Target, tubulin-specific chaperone A from Agaricineae: MSEIAAIQKQLRIKSGVVRRYEKETLLYRNEVEALGKKLDKFIAEKAEDWDIKNTKRMIEESEKMIIDTKNRMDKATGELKDLVEQVKDRSELAGSEELGNAQQLIEGTA

Starting binder, a nanobody numbered sequentially along its chain: DVQLQESGGGLVQAGGSLRLSCAASGSISSFFLIGWWRQAPGKEREFVARILILLGIKLADSVKGRFTISIDSAENTLALQMNRLKPEDTAVYYCFAFNNGSYWGQGTQVTVSS

The two are predicted to dock like this:
Amino acid sequence: MSEIAAIQKQLRIKSGVVRRYEKETLLYRNEVEALGKKLDKFIAEKAEDWDIKNTKRMIEESEKMIIDTKNRMDKATGELKDLVEQVKDRSELAGSEELGNAQQLIEGTA
Amino acid sequence: DVQLQESGGGLVQAGGSLRLSCAASGSISSFFLIGWWRQAPGKEREFVARILILLGIKLADSVKGRFTISIDSAENTLALQMNRLKPEDTAVYYCFAFNNGSYWGQGTQVTVSS
Repeated sequence: MSEIAAIQKQLRIKSGVVRRYEKETLLYRNEVEALGKKLDKFIAEKAEDWDIKNTKRMIEESEKMIIDTKNRMDKATGELKDLVEQVKDRSELAGSEELGNAQQLIEGTA
Repeated sequence: DVQLQESGGGLVQAGGSLRLSCAASGSISSFFLIGWWRQAPGKEREFVARILILLGIKLADSVKGRFTISIDSAENTLALQMNRLKPEDTAVYYCFAFNNGSYWGQGTQVTVSS
């Protein structure tokens, strides 16, 4: 594998990790919103304290997952940014799809 | 044991405003959730607005842009500012809080005349 092909592969891999964590963070945020709505309905129905407490615990757990996934995304974005800085001035990568995608992703997650 | 006391209900013409207040015997800022539910005659109790310590403020779609919920920590009260009231807002409004148990106020009547 050429040096340029190896760089392009690493750009793809590191970009993919950032995208995965971004998607997971969104999924957990959507879950928390749904649980909040469920909680509001349980209260309206005068559900047992156990049901309300259980829903509270699920919200708390999902918030922990959002924090963790966001931290992992920030680390992955930092690693991608470091690679981009190392290679952005290589003329062999001018017009590279992988470099352009990585640069766009870094801007979008900032 | 927590006691909740609502005030500020009454009769108002459509388009008018009311401000409900809920005084709590314990620290309001320590509740996991505190908010307002309402019940019109012949209907189920329904969500209006709440503050959830982890998620912040949420309002029911039917009151978004018209109602505002807030906490006054110095007075240890929860408030509901109700603007542009409609006859459909007529109900008994209940303050509710939760931490390890559920606590309901006695309710305050809001009547919106057309």

The site is mostly helical. It mixes nonpolar target residues (Val32, Leu39, Ile43, Ile52, Ile59) with acidic ones (Asp40, Asp49, Glu60, Glu63) and lysines. Every structure and outcome here is a model's prediction, not a laboratory measurement. Each swap alters the binder, and each mutant is compared with the incumbent, the best design so far.

## Mutant 1

Is the Phe32Leu, Leu33Val, Phe96His mutant predicted to outperform the incumbent at binding?

Result: No, it underperforms badly, with no reliable pose. In the incumbent, CDR1's Phe32 and Leu33 and CDR3's Phe96 together cover target Leu39 and Ile43. Smaller or more polar replacements probably cover this patch poorly.

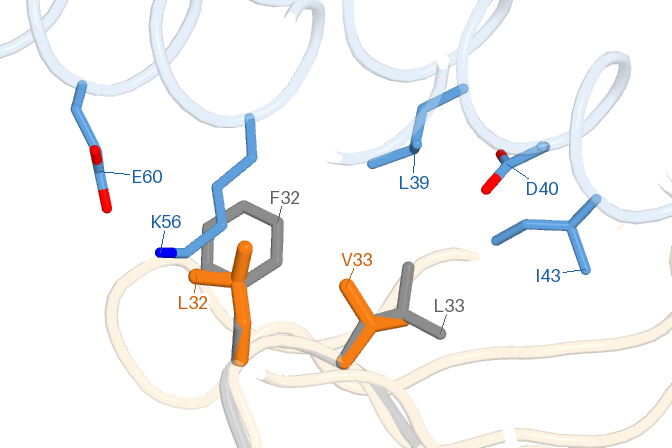
Phe32Leu and Leu33Val overlaid on the earlier pose near target Leu39 and Ile43, with old side chains gray, new ones orange and target residues blue. Throughout, dashed lines are the polar contacts of just the one model drawn; the discussion ignores those that don't recur across predictions.

## Mutant 2

What is the predicted impact of Leu55Gly, Phe98Ser and Ser102Arg on binding strength?

Result: It decreases sharply, and the docking becomes uncertain. The swaps remove CDR2's leucine from target Val32, CDR3's ring from target Ile52, Lys53 and Lys56, and a hydroxyl from beside target Asp49. Any of these losses could matter.

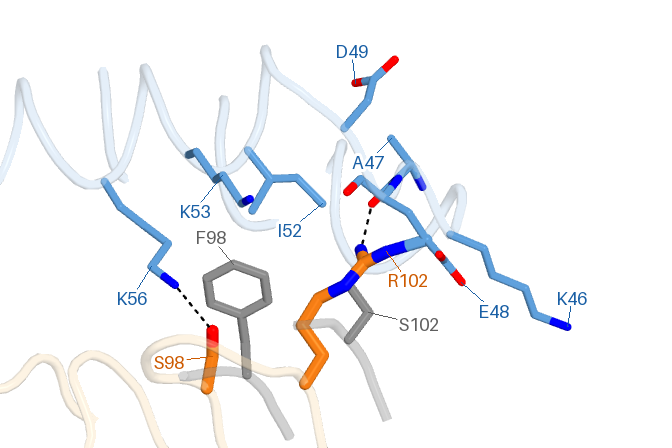
Ser102Arg and Phe98Ser with target Asp49, Ile52, Lys53 and Lys56.

## Mutant 3

Is the Phe96His, Phe98Trp, Gly101Ser mutant expected to bind less well than the incumbent?

Result: Yes, far less well, with no settled placement. Histidine brings polarity toward target Ile43, tryptophan may crowd target Ile52, and serine may restrict CDR3 where glycine only grazed target Asp49.

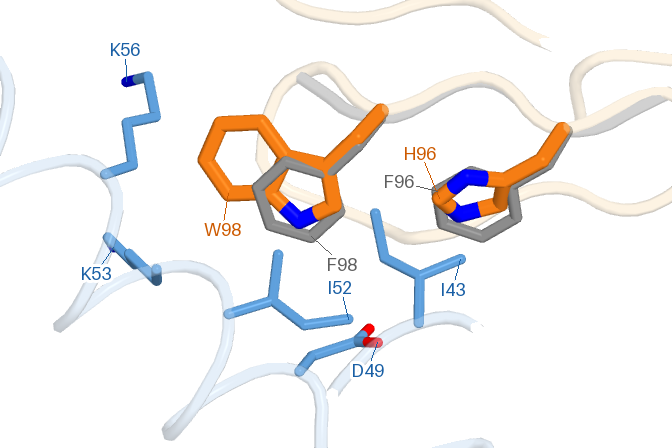
Phe98Trp and Phe96His overlaid on the earlier pose near target Ile43, Ile52 and Lys56.

## Mutant 4

In brief, what is the expected effect of Leu52His on binding?

Result: It is expected to diminish binding greatly. The binder's Leu52, in CDR2, only brushes target Leu39 and Ile59, yet this swap alone leaves no dependable pose. A polar ring probably suits those greasy neighbours poorly.

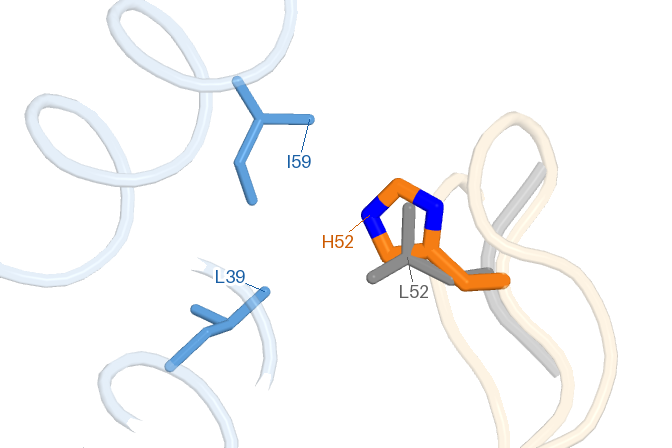
Leu52His with target Leu39 and Ile59.

## Mutant 5

Is the Phe32Tyr, Arg50Leu, Leu54Asn mutant predicted to bind more tightly than the incumbent?

Result: No, much less tightly, and its position is unresolved. Leucine cannot keep CDR2 Arg50's salt bridge to target Asp40. Tyrosine adds a hydroxyl near target Leu39, and asparagine replaces a leucine resting against target Glu60 and Glu63. Their separate effects are unknown.

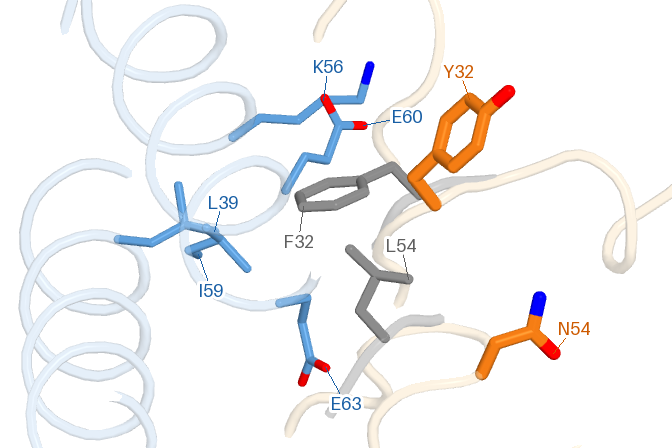
Phe32Tyr and Leu54Asn overlaid on the earlier pose near target Leu39, Glu60 and Glu63.

## Mutant 6

Does the Phe32Tyr, Phe96Lys, Gly101Asn mutant outperform the incumbent in modelled binding?

Result: No, it underperforms by a wide margin, without a convincing pose. Replacing the ring on target Ile43 with a charge is plausibly costly, though the other two swaps could contribute.

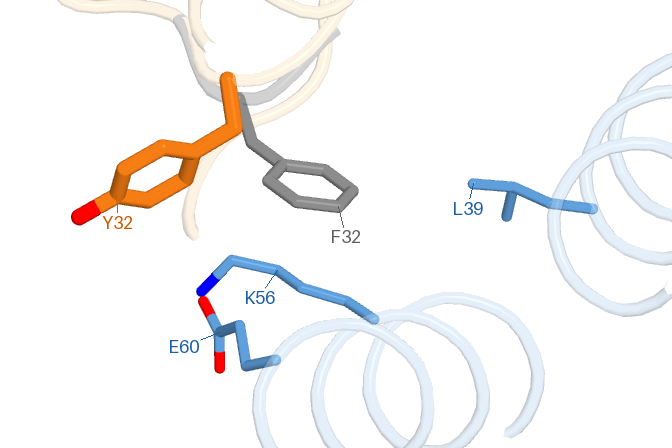
Phe32Tyr overlaid on the earlier pose near target Leu39, Lys56 and Glu60.

## Mutant 7

How does Ser102Asp affect predicted binding strength?

Result: It decreases steeply, and no clear pose remains. Ser102 in CDR3 hydrogen-bonds to target Asp49 through both side chain and backbone. Aspartate gives up the hydroxyl donor and probably repels the target's acid.

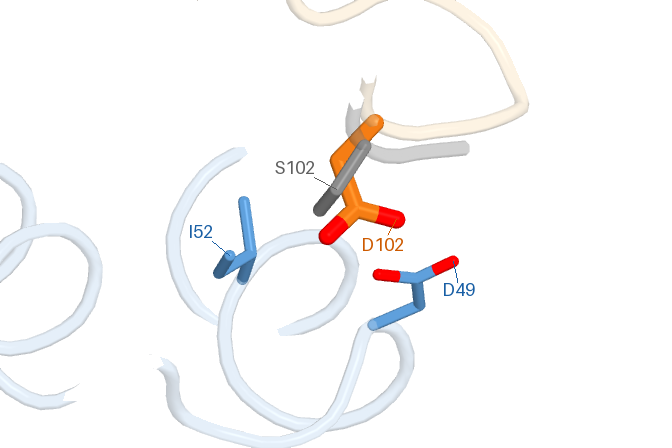
Ser102Asp overlaid on the earlier pose near target Asp49 and Ile52.

## Mutant 8

Is the Phe32Leu, Phe98Leu, Asn100Gly mutant predicted to bind less well than the incumbent?

Result: Yes, far less well, with uncertain docking. Both rings lie against target Lys56, and leucines may offer too little surface in their place. Asn100 has no lasting target contact, but glycine could loosen CDR3.

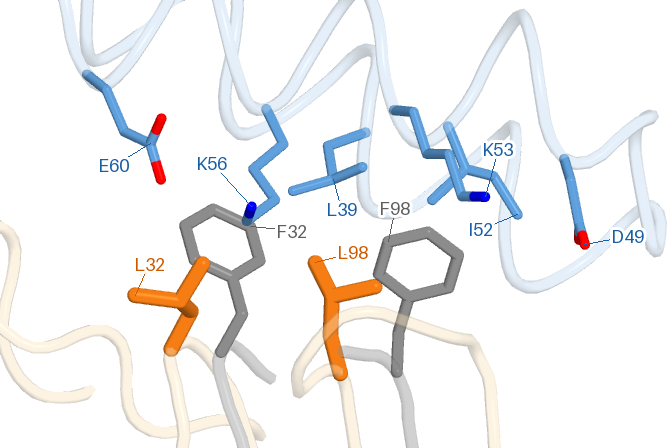
Phe98Leu and Phe32Leu with target Leu39, Ile52 and Lys56.

## Mutant 9

What effect on binding is expected from Phe32Ile?

Result: It is expected to diminish binding. Isoleucine keeps the contact with target Lys56 but loses target Leu39, suggesting that the ring's reach matters. The binder's Leu55 picks up target Ile59 and Glu63, which does not compensate.

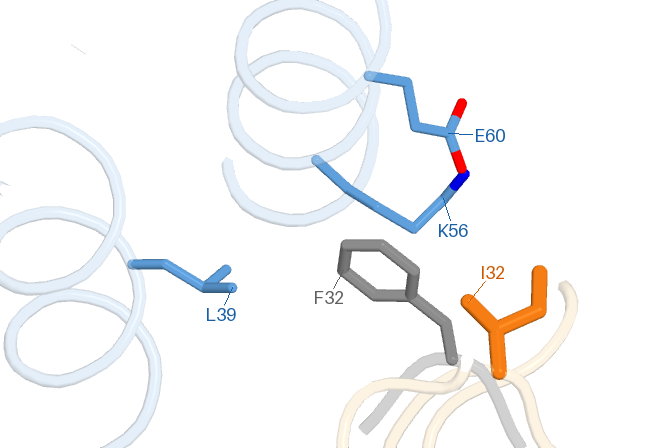
Phe32Ile with target Leu39, Lys56 and Glu60.

## Mutant 10

Does the Phe96Met mutant bind more tightly than the incumbent in the model?

Result: No, less tightly. Methionine still meets target Ile43, so the contacts do not explain the drop. A rigid ring may fill the space better than a flexible chain.

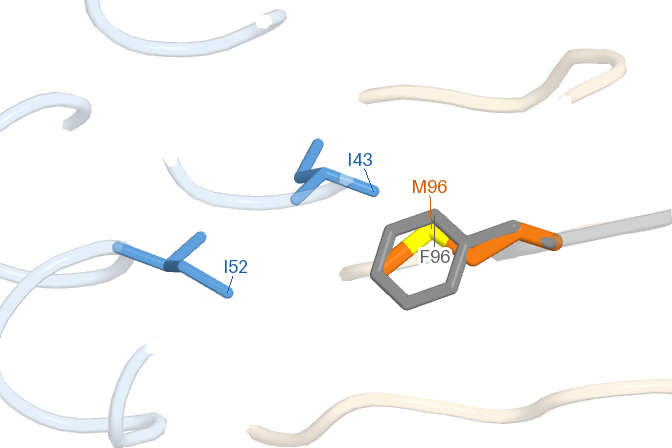
Phe96Met with target Ile43 and Ile52.

## Mutant 11

Is the Leu54Lys, Phe96Gln, Ser102Ala mutant expected to outperform the incumbent at binding?

Result: No, it falls far short and has no trustworthy pose. Lysine could in principle suit target Glu60 and Glu63, but any benefit may be masked by a polar amide at target Ile43 and a missing hydroxyl at target Asp49.

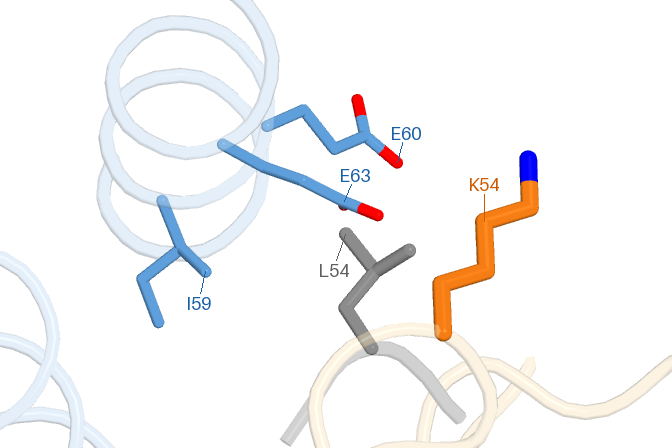
Leu54Lys with target Ile59, Glu60 and Glu63.

## Mutant 12

What does Phe31Leu do to predicted binding strength?

Result: It increases, and this mutant becomes the incumbent. Neither side chain at this CDR1 position steadily touches the target, so the effect is probably indirect. The backbone of binder Asn99 gains a hydrogen bond to target Lys56. In CDR2, Leu55 moves from target Val32 to Glu63, and Leu54 leaves target Glu60.

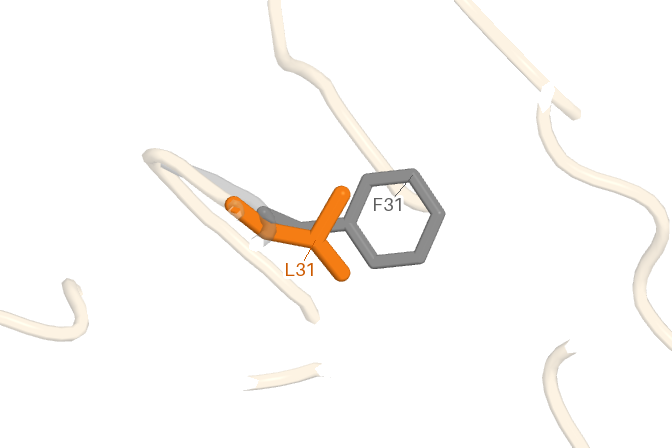
Phe31Leu, with no target residue close enough to draw.

## Mutant 13

With Phe31Leu in place, is the Ser29Asn mutant predicted to bind less well than the incumbent?

Result: No, about as well. Both small polar residues make no lasting target contact from this part of CDR1. The incumbent keeps Ser29.

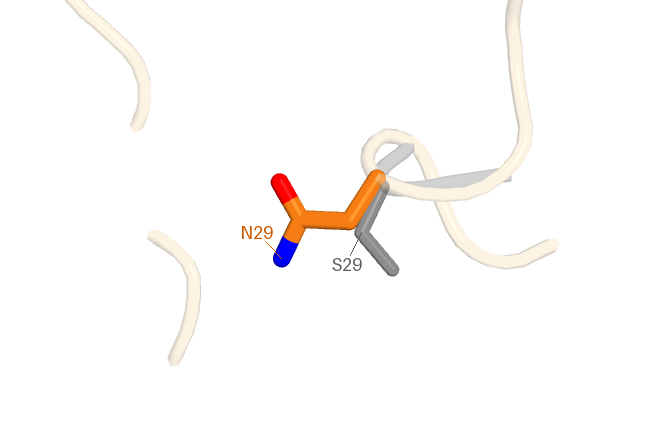
Ser29Asn, with no target residue near enough to show.

## Mutant 14

What is the expected effect of Leu55Arg on binding?

Result: It is expected to have little or no effect, so Leu55 stays. Arginine keeps the packing against target Glu63 and adds a salt bridge, but binder Phe32 loses a contact with target Ile59. The gain and loss may cancel.

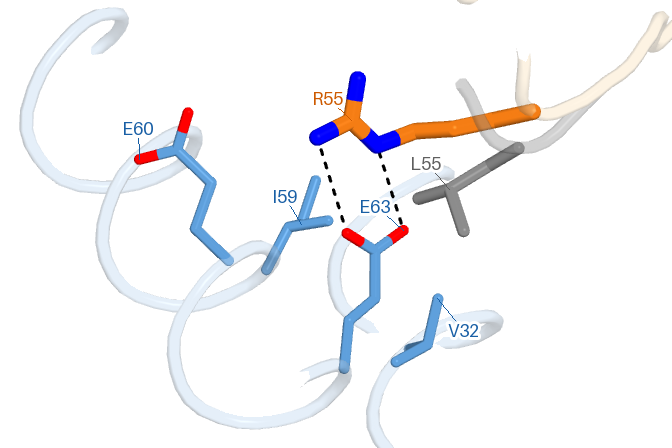
Leu55Arg with target Val32, Ile59, Glu60 and Glu63.

## Mutant 15

Is the Arg50Leu, Asn99Val, Ser102His mutant predicted to bind more tightly than the incumbent?

Result: No, far less tightly, with no stable placement. It gives up the salt bridge to target Asp40 and the serine that bonds to target Asp49. Asn99 meets target Lys56 through its backbone, so valine's role is less clear.

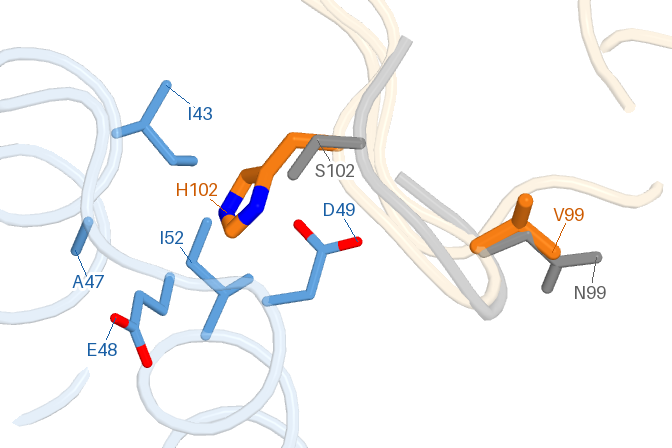
Ser102His and Asn99Val overlaid on the earlier pose near target Asp49 and Ile52.

## Mutant 16

Does the Leu52Ile, Gly56Tyr, Lys58Arg mutant outperform the incumbent in predicted binding?

Result: Yes, it outperforms, and all three CDR2 swaps are kept. The binder's Ile52 rests on target Ile59, where leucine only skimmed target Leu39. Where glycine made no steady contact, Tyr56 lies against target Val32 and Glu63 and hydrogen-bonds to the latter. Arg58 trades lysine's salt bridge with target Glu33 for one with target Asp40, and leans on target Lys37. Binder Ile53 also replaces Leu55 against target Glu63. No swap can be credited alone.

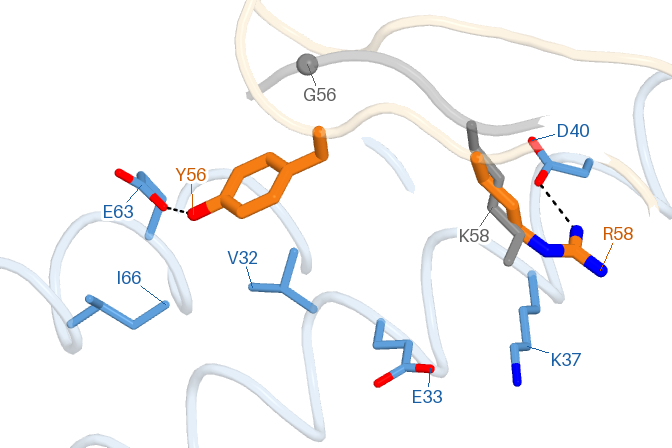
Lys58Arg and Gly56Tyr with target Val32, Glu33, Lys37, Asp40 and Glu63.

## The overall best

The best design combines Phe31Leu, Leu52Ile, Gly56Tyr and Lys58Arg. It is predicted to bind better than the start, with moderate confidence in its interface.

Final sequence: DVQLQESGGGLVQAGGSLRLSCAASGSISSLFLIGWWRQAPGKEREFVARIIILLYIRLADSVKGRFTISIDSAENTLALQMNRLKPEDTAVYYCFAFNNGSYWGQGTQVTVSS

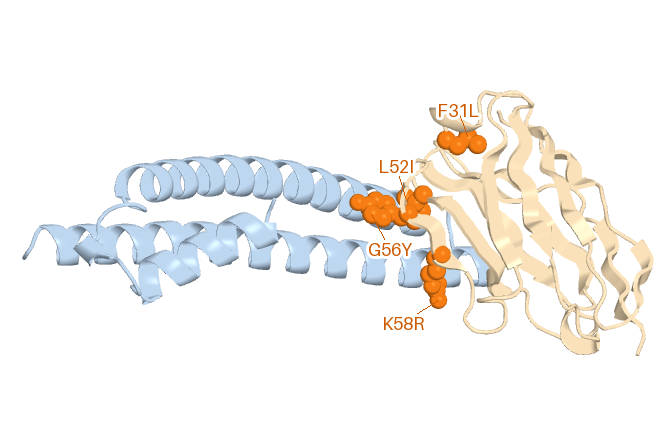
The whole final complex, with the target pale blue, the binder pale orange and the changed side chains as orange spheres.

## What this target wants

The predictions favor nonpolar cover for target Leu39 and Ile43, supplied by binder Phe32, Leu33 and Phe96 alongside framework Trp37 and Trp104. Phenylalanine beats isoleucine at 32 and methionine at 96. Phe98 covers target Ile52, Lys53 and Lys56, though it was only ever changed alongside other residues.

Around that core, the favored design gives target acids complementary partners: Ser102 for Asp49, Arg50 and Arg58 for Asp40, and Tyr56 for Glu63. It also has an aliphatic side chain at binder position 52, facing target Ile59, and leucine at 31, which seems to help indirectly.

The predictions argue against histidine at binder position 52, an acid at 102 and, less directly, polar residues at 96. An extra salt bridge does not guarantee a gain, as Leu55Arg shows.